Researcher: The target is the DC-UbP/UBTD2 N-terminal domain-containing protein from the CS clade: MGCASSTPVEEGTTGSNPFDALPAKEKPTKQYARPKWKSQEPMTLSQLQKKREEFWDTQPHYGGDRNIWDALKAACEADQETAKLLIESAGIIVAAHDMTVCYDERGAKYELPKYVLSEPVNLAKDQ

The starting nanobody, numbered sequentially along its chain, is: QVQLVESGGGLVQPGRSLRLSCAASGYLFRLLASAWYRQAPGKQRELVASIYLLGRTEYADSVKGRFTISRDNGKNTVYLQMNSLKPEDTAVYYCNVGGERYWGQGTQVTVSS

Folding the sequences together gives this model.
Amino acid sequence: MGCASSTPVEEGTTGSNPFDALPAKEKPTKQYARPKWKSQEPMTLSQLQKKREEFWDTQPHYGGDRNIWDALKAACEADQETAKLLIESAGIIVAAHDMTVCYDERGAKYELPKYVLSEPVNLAKDQ
Amino acid sequence: QVQLVESGGGLVQPGRSLRLSCAASGYLFRLLASAWYRQAPGKQRELVASIYLLGRTEYADSVKGRFTISRDNGKNTVYLQMNSLKPEDTAVYYCNVGGERYWGQGTQVTVSS
Repeated sequence: MGCASSTPVEEGTTGSNPFDALPAKEKPTKQYARPKWKSQEPMTLSQLQKKREEFWDTQPHYGGDRNIWDALKAACEADQETAKLLIESAGIIVAAHDMTVCYDERGAKYELPKYVLSEPVNLAKDQ
Repeated sequence: QVQLVESGGGLVQPGRSLRLSCAASGYLFRLLASAWYRQAPGKQRELVASIYLLGRTEYADSVKGRFTISRDNGKNTVYLQMNSLKPEDTAVYYCNVGGERYWGQGTQVTVSS
């Protein structure tokens, strides 16, 4: 039970400041930390981006809900605060501390490889 | 960034219906949960209805069976259909997106003989 599950109305920053973004309050322990990892072979940013696009273009064909895949992609590409809003609004449960394993509210599992979540520590320069 | 504008409020007699609309702009709208809240004079703002990304809806007990929340991602719009209105439904109704992050300015609904 990673995200979501807040008491609805009480989250009180409600109503008094409609122009500020405020996260859902009181939530379960959850981690939207991004993994640290090293690629087996150094890759450039261009290679990483191509690999990410292949992942996002193909995974919805093998299962899961397209809207959840779209929300996960947006979360991976967003800053931390926006990623939290997307995950919580979609009802996504982050089961691993680093977002690599997520579920939707219907129980479908979404596995995210580290390369869509962060850059490797050994990123090479593009030519 | 999501910007929200409500419309459709007004003065109606008890038993009648109104449909509120919330026009949204911004690239995240279709990926975020939407809700309607209301606040009557002297009362705290309360959740009326929510709709989540996969279509699940929730309603306050006081409006179940009478109100329906829906959304049209093609028009970037969230709706609240309010049937069988009662005087106690009188309030300013606020559109909300993103778990209380983005708010409209509100539209007045008054149910009175």

Modeller: Every structure and outcome here is computed, and none has experimental confirmation.

Researcher: Which way does phenylalanine in place of the binder's Leu28, in CDR1, shift affinity?

Modeller: Downward, by prediction. Leucine rests against the target's helical Leu86. The ring keeps that contact and reaches Thr82, but the binder shifts, perhaps to accommodate its bulk.

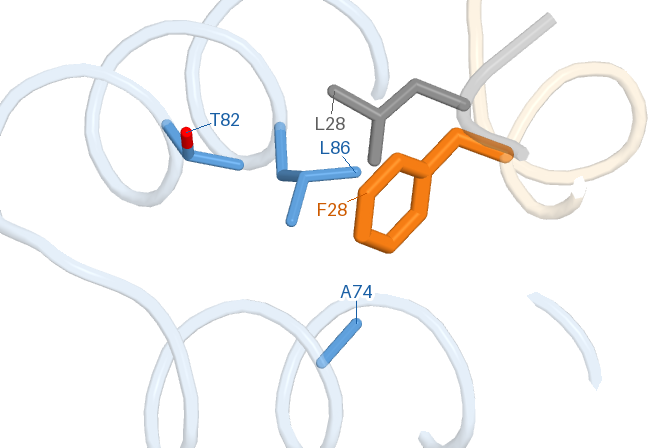
Phenylalanine in place of Leu28 near target Thr82 and Leu86, with the old side chain gray, the new orange and the target's residues blue. These views use one predicted model apiece and draw its polar contacts as dashes; the description keeps to bonds found in a majority of the models.

Researcher: With phenylalanine in place of Leu32 in CDR1 and aspartate in place of Glu100 in CDR3, is the binder stronger or weaker?

Modeller: Weaker, as modelled. Phe32 meets the same target residues as leucine: Leu85, Leu86 and Ser89. Asp100 loses glutamate's faint contact with target Pro8 and Val9. Either mutation could be responsible.

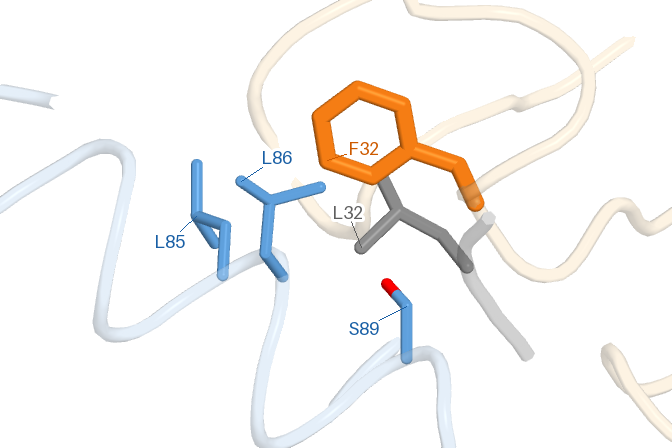
Phenylalanine in place of Leu32, beside target Leu85, Leu86 and Ser89.

Researcher: Gain, loss or no change from tyrosine in place of Arg30 in CDR1 and arginine in place of Gly99 in CDR3?

Modeller: A large predicted loss. Arg99 gains a salt bridge to target Glu88, but Tyr30 gives up the one to Asp70. The binder's Leu32 also leaves target Leu86, and its Arg101 leaves Leu85.

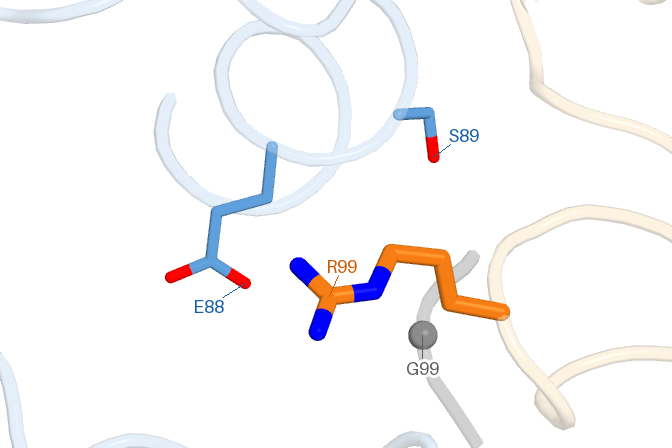
Arginine in place of Gly99, near target Glu88 and Ser89.

Researcher: How does phenylalanine in place of Leu32, with proline in place of neighbouring Ala33, change binding?

Modeller: It erodes predicted binding severely, leaving no reliable placement. Ala33's backbone hydrogen-bonds to target Ser89. Proline lacks an amide hydrogen and constrains the backbone, so it may disrupt that bond, though Phe32 could contribute too.

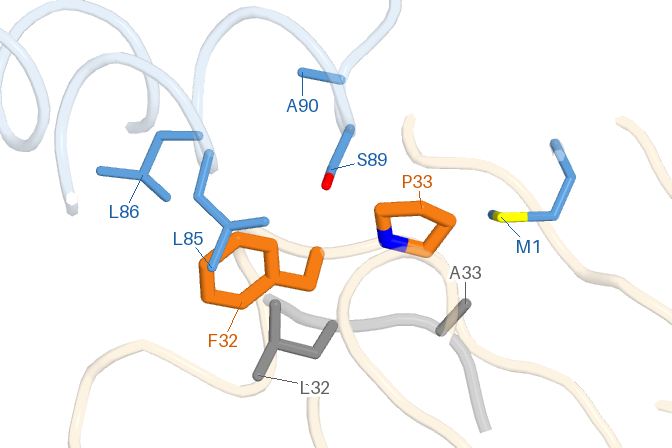
Phenylalanine and proline in place of Leu32 and Ala33, with target Leu85, Leu86, Ser89 and Ala90.

Researcher: Would leucine in place of Gly99 compromise the binder's hold?

Modeller: Unlikely; the hold is predicted to tighten. Glycine only grazes target Ser89, whereas leucine lies against both Glu88 and Ser89, plausibly covering helix surface that was left open. This design becomes the incumbent.

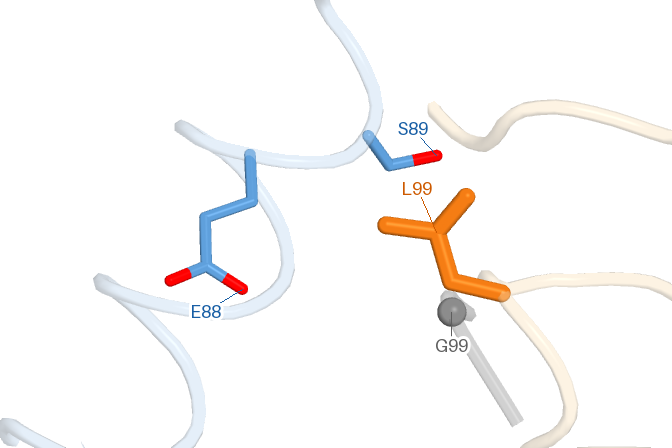
Leucine in place of Gly99, beside target Glu88 and Ser89.

Researcher: Your verdict on lysine in place of Leu99: tighter, looser or the same?

Modeller: Looser, in the prediction. Lysine touches the same target residues but forms no salt bridge with Glu88. Nonpolar cover seems more useful here than positive charge, and Leu99 stays.

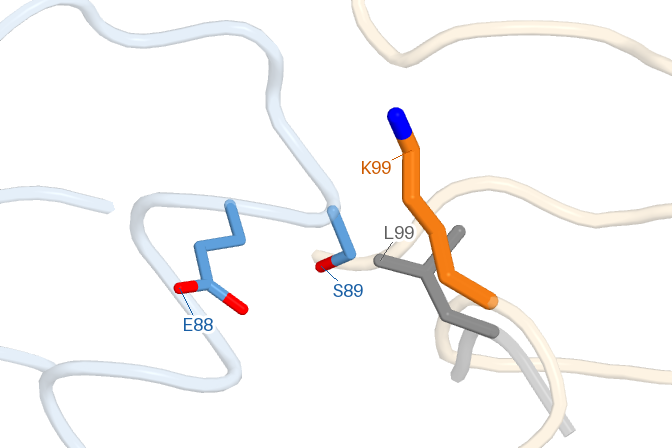
Lysine in place of Leu99, beside target Glu88 and Ser89.

Researcher: Where does affinity go with glutamine in place of Leu54 and asparagine in place of Arg56, both in CDR2?

Modeller: Upward, by prediction, and both join the incumbent. Leu54 sits in a largely charged patch: target Asp65, Ile68, Asp104, Glu105 and Arg106. Glutamine keeps the backbone bond to Arg106 and adds hydrogen bonds to both aspartates, which leucine's side chain cannot do. Asn56 surrenders a salt bridge to Glu105, while the binder's Leu53 gains a backbone bond to target Asn67. Neither mutation can be credited separately.

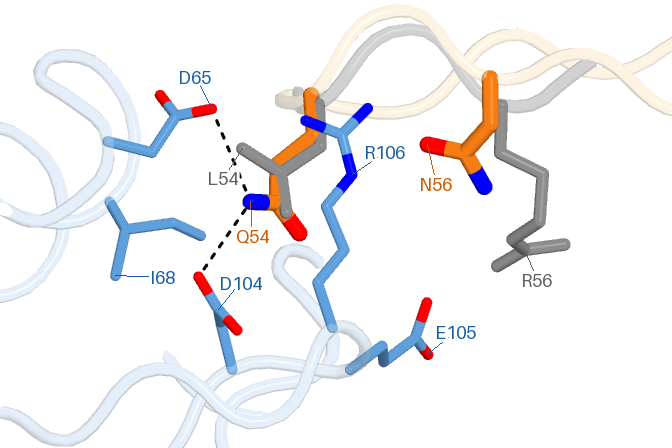
Glutamine and asparagine in place of Leu54 and Arg56, with target Asp65, Asp104, Glu105 and Arg106.

Researcher: Does methionine in place of Leu32 make a stronger or weaker binder?

Modeller: Much weaker, as modelled. Methionine keeps target Leu86 and Ser89 but loses Leu85. Leucine's particular shape may fit this helix face better than an equally nonpolar but more flexible chain.

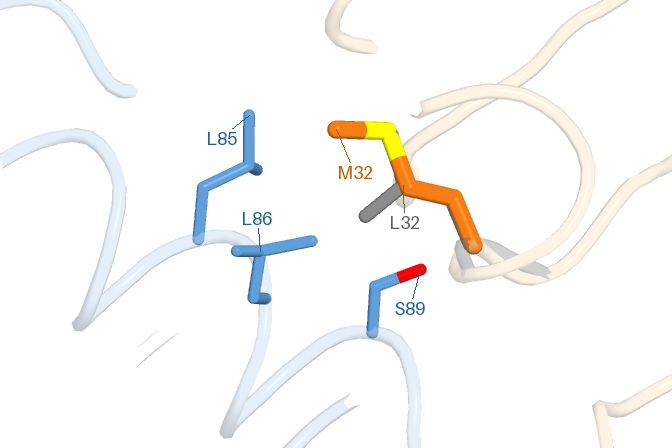
Methionine in place of Leu32 near target Leu85, Leu86 and Ser89, with the old binder laid onto the new pose.

Researcher: Gain, loss or no change from arginine in place of Tyr52 in CDR2?

Modeller: Essentially no predicted change. Tyrosine only brushes target Ser89, while arginine makes a salt bridge with Glu105. But the binder's Leu53 loses its bond to Asn67, possibly cancelling the benefit. The incumbent keeps Tyr52.

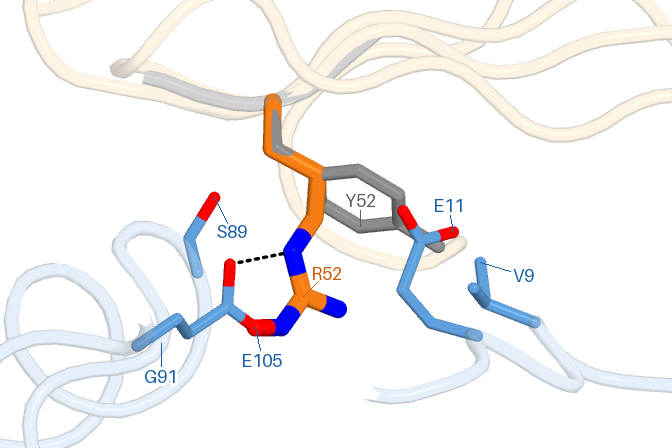
Arginine in place of Tyr52 near target Ser89 and Glu105, with the old binder laid onto the new pose.

Researcher: What do glutamate in place of Leu31, in CDR1, and glutamine in place of Leu99 do to binding?

Modeller: They erode it sharply in the prediction, and no trustworthy complex emerges. Leu31 lies against target Asp70 and Leu86, so glutamate would bring negative charge beside an acid and a nonpolar residue. Losing Leu99's cover of Glu88 and Ser89 may also matter.

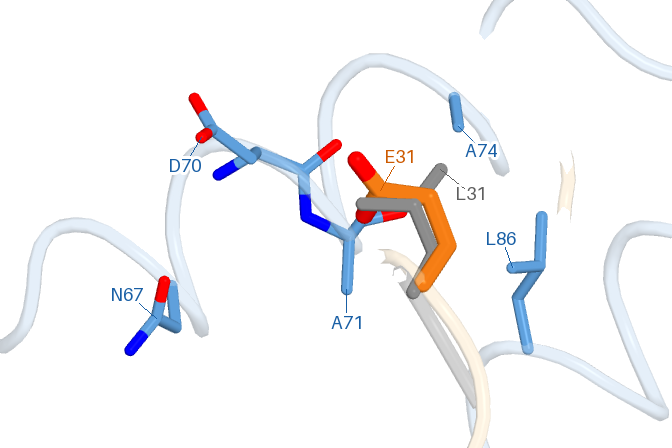
Glutamate in place of Leu31 near target Asp70 and Leu86, with the variant laid onto the earlier pose.

Researcher: Would aspartate in place of Ala33 compromise the hold?

Modeller: Yes, the predicted hold suffers greatly. Alanine's backbone bonds to target Ser89, but with aspartate the binder finds no dependable position, so no new contacts explain the loss.

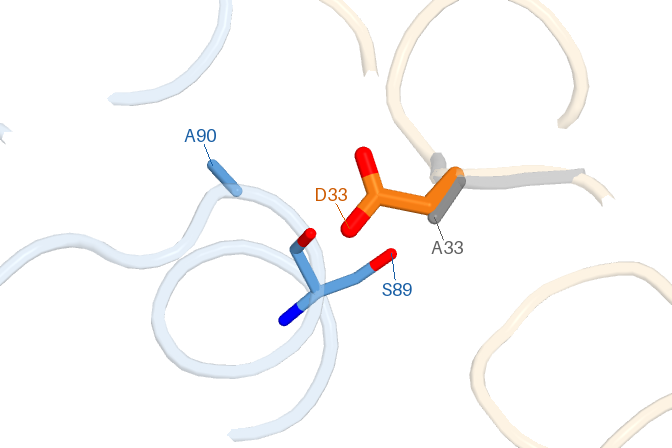
Aspartate in place of Ala33 near target Ser89 and Ala90, with the variant laid onto the earlier pose.

Researcher: And aspartate in place of Ala33 with lysine in place of Glu100: tighter, looser or the same?

Modeller: Far looser by prediction, again without a reliable placement. In the incumbent, Glu100 rests on target Phe19. Since Asp33 alone does similar damage, we learn only that Lys100 does not rescue it.

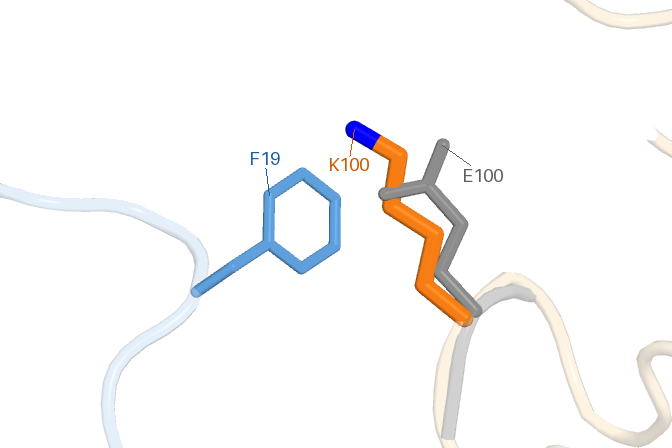
Lysine in place of Glu100 near target Phe19, with the variant laid onto the earlier pose.

Researcher: Which way does affinity move with aspartate in place of Ala33 and arginine in place of Tyr52?

Modeller: Upward, as computed, and the pair enters the incumbent. Asp33 keeps the backbone bond to target Ser89 and adds another hydrogen bond to it. Arg52 bridges to Glu105, though Leu53 again loses its bond to Asn67. Separately, one mutation is very damaging and the other neutral, so the gain needs both. Arginine may offset aspartate's charge or favor a pose that accommodates it.

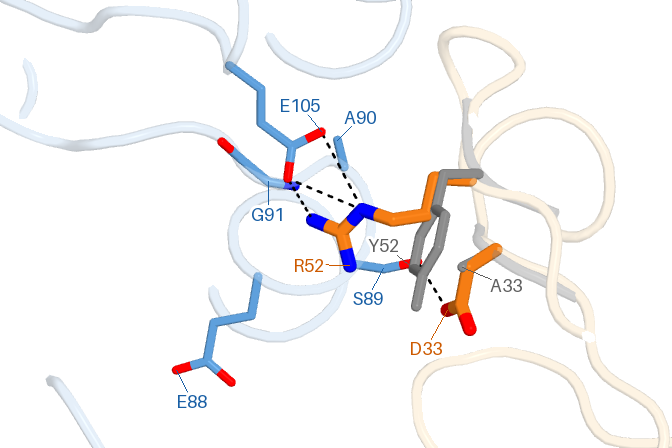
Aspartate and arginine in place of Ala33 and Tyr52 near target Ser89 and Glu105, with the old binder laid onto the new pose.

Researcher: Stronger or weaker with arginine in place of Gln54?

Modeller: Much weaker, as modelled. The hydrogen bonds to target Asp65, Asp104 and Arg106 disappear, and the new positive charge sits close to Arg106. Despite its acids, this patch appears to prefer a neutral polar side chain.

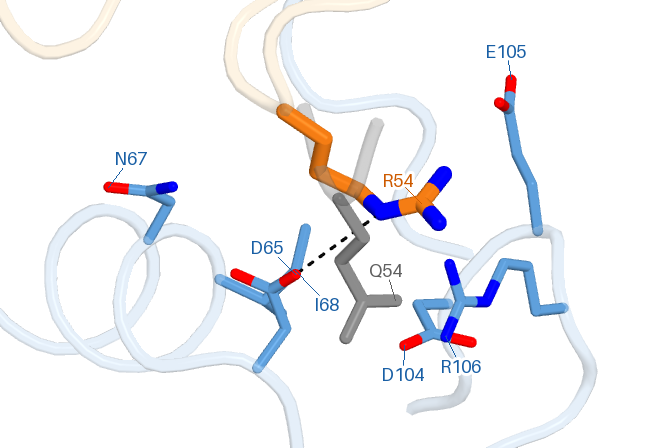
Arginine in place of Gln54, among target Asp65, Ile68, Asp104 and Arg106.

Researcher: Gain, loss or no change from isoleucine in place of Leu32 and glycine in place of Asp33?

Modeller: A large predicted loss. Ile32 keeps target Leu85 and Leu86 and adds Ser89, but Gly33 loses both hydrogen bonds to Ser89. That is a plausible cause, although isoleucine's different branching could share the blame.

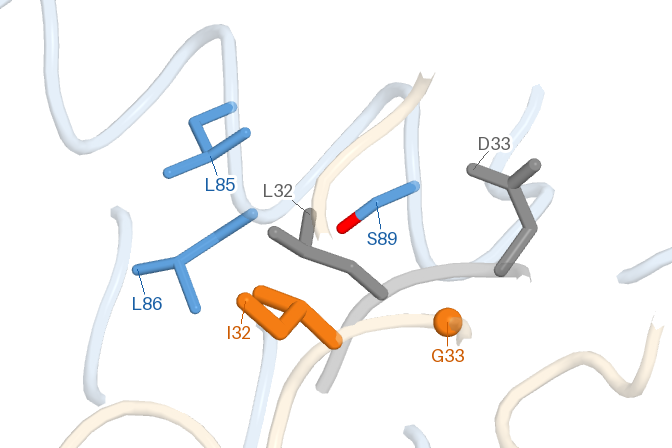
Isoleucine and glycine in place of Leu32 and Asp33, beside target Leu85, Leu86 and Ser89.

Researcher: How does methionine in place of Leu32, with valine in place of Tyr102 in CDR3, change binding?

Modeller: It erodes predicted binding heavily. Met32 keeps target Leu85 and Leu86 here and adds Ser89, but the shorter Val102 loses tyrosine's contact with Leu85. As the binder shifts, its Asp33 loses both bonds to Ser89 and its Leu28 leaves Thr82, although Arg30 regains the bridge to Asp70. Methionine already fares badly alone, so valine's share is unclear.

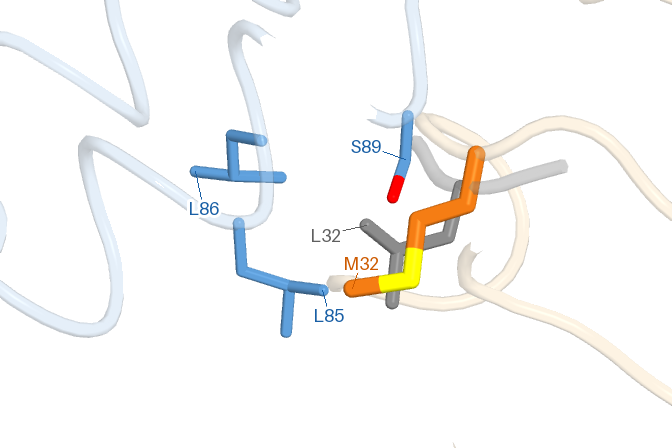
Methionine in place of Leu32, beside target Leu85, Leu86 and Ser89.

Researcher: Which design is best overall?

Modeller: The incumbent carrying Asp33, Arg52, Gln54, Asn56 and Leu99. It has a confidently modelled interface and is predicted to bind far better than the start: QVQLVESGGGLVQPGRSLRLSCAASGYLFRLLDSAWYRQAPGKQRELVASIRLQGNTEYADSVKGRFTISRDNGKNTVYLQMNSLKPEDTAVYYCNVGLERYWGQGTQVTVSS

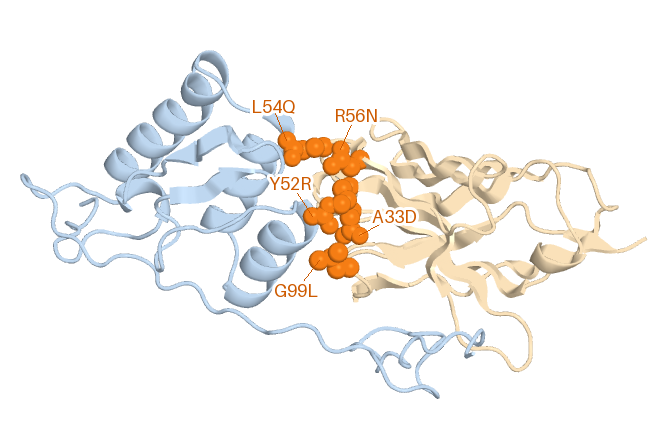
The final complex, with the target pale blue, the binder pale orange and side chains that differ from the start as orange spheres.

Researcher: What does this target want from a binder?

Modeller: The predictions favor nonpolar cover along the target helix from Thr82 to Ser89, supplied by the binder's leucines at 28, 31, 32 and 99, with Arg101 and Tyr102 against Leu85. Framework residues Gln39, Arg45, Tyr94 and Trp103 gather around target Phe19, though no step tests them.

They also favor hydrogen bonds from binder position 33 to target Ser89, with aspartate helping only alongside Arg52, which pairs with Glu105. Neutral, polar Gln54, introduced with Asn56, suits the patch of Asp65, Asp104 and Arg106.

They disfavor phenylalanine at 28, methionine at 32, arginine at 54 and lysine at 99. Other replacements of Leu32, glutamate at 31, and proline or glycine at 33 also look risky, though they appear only alongside other mutations.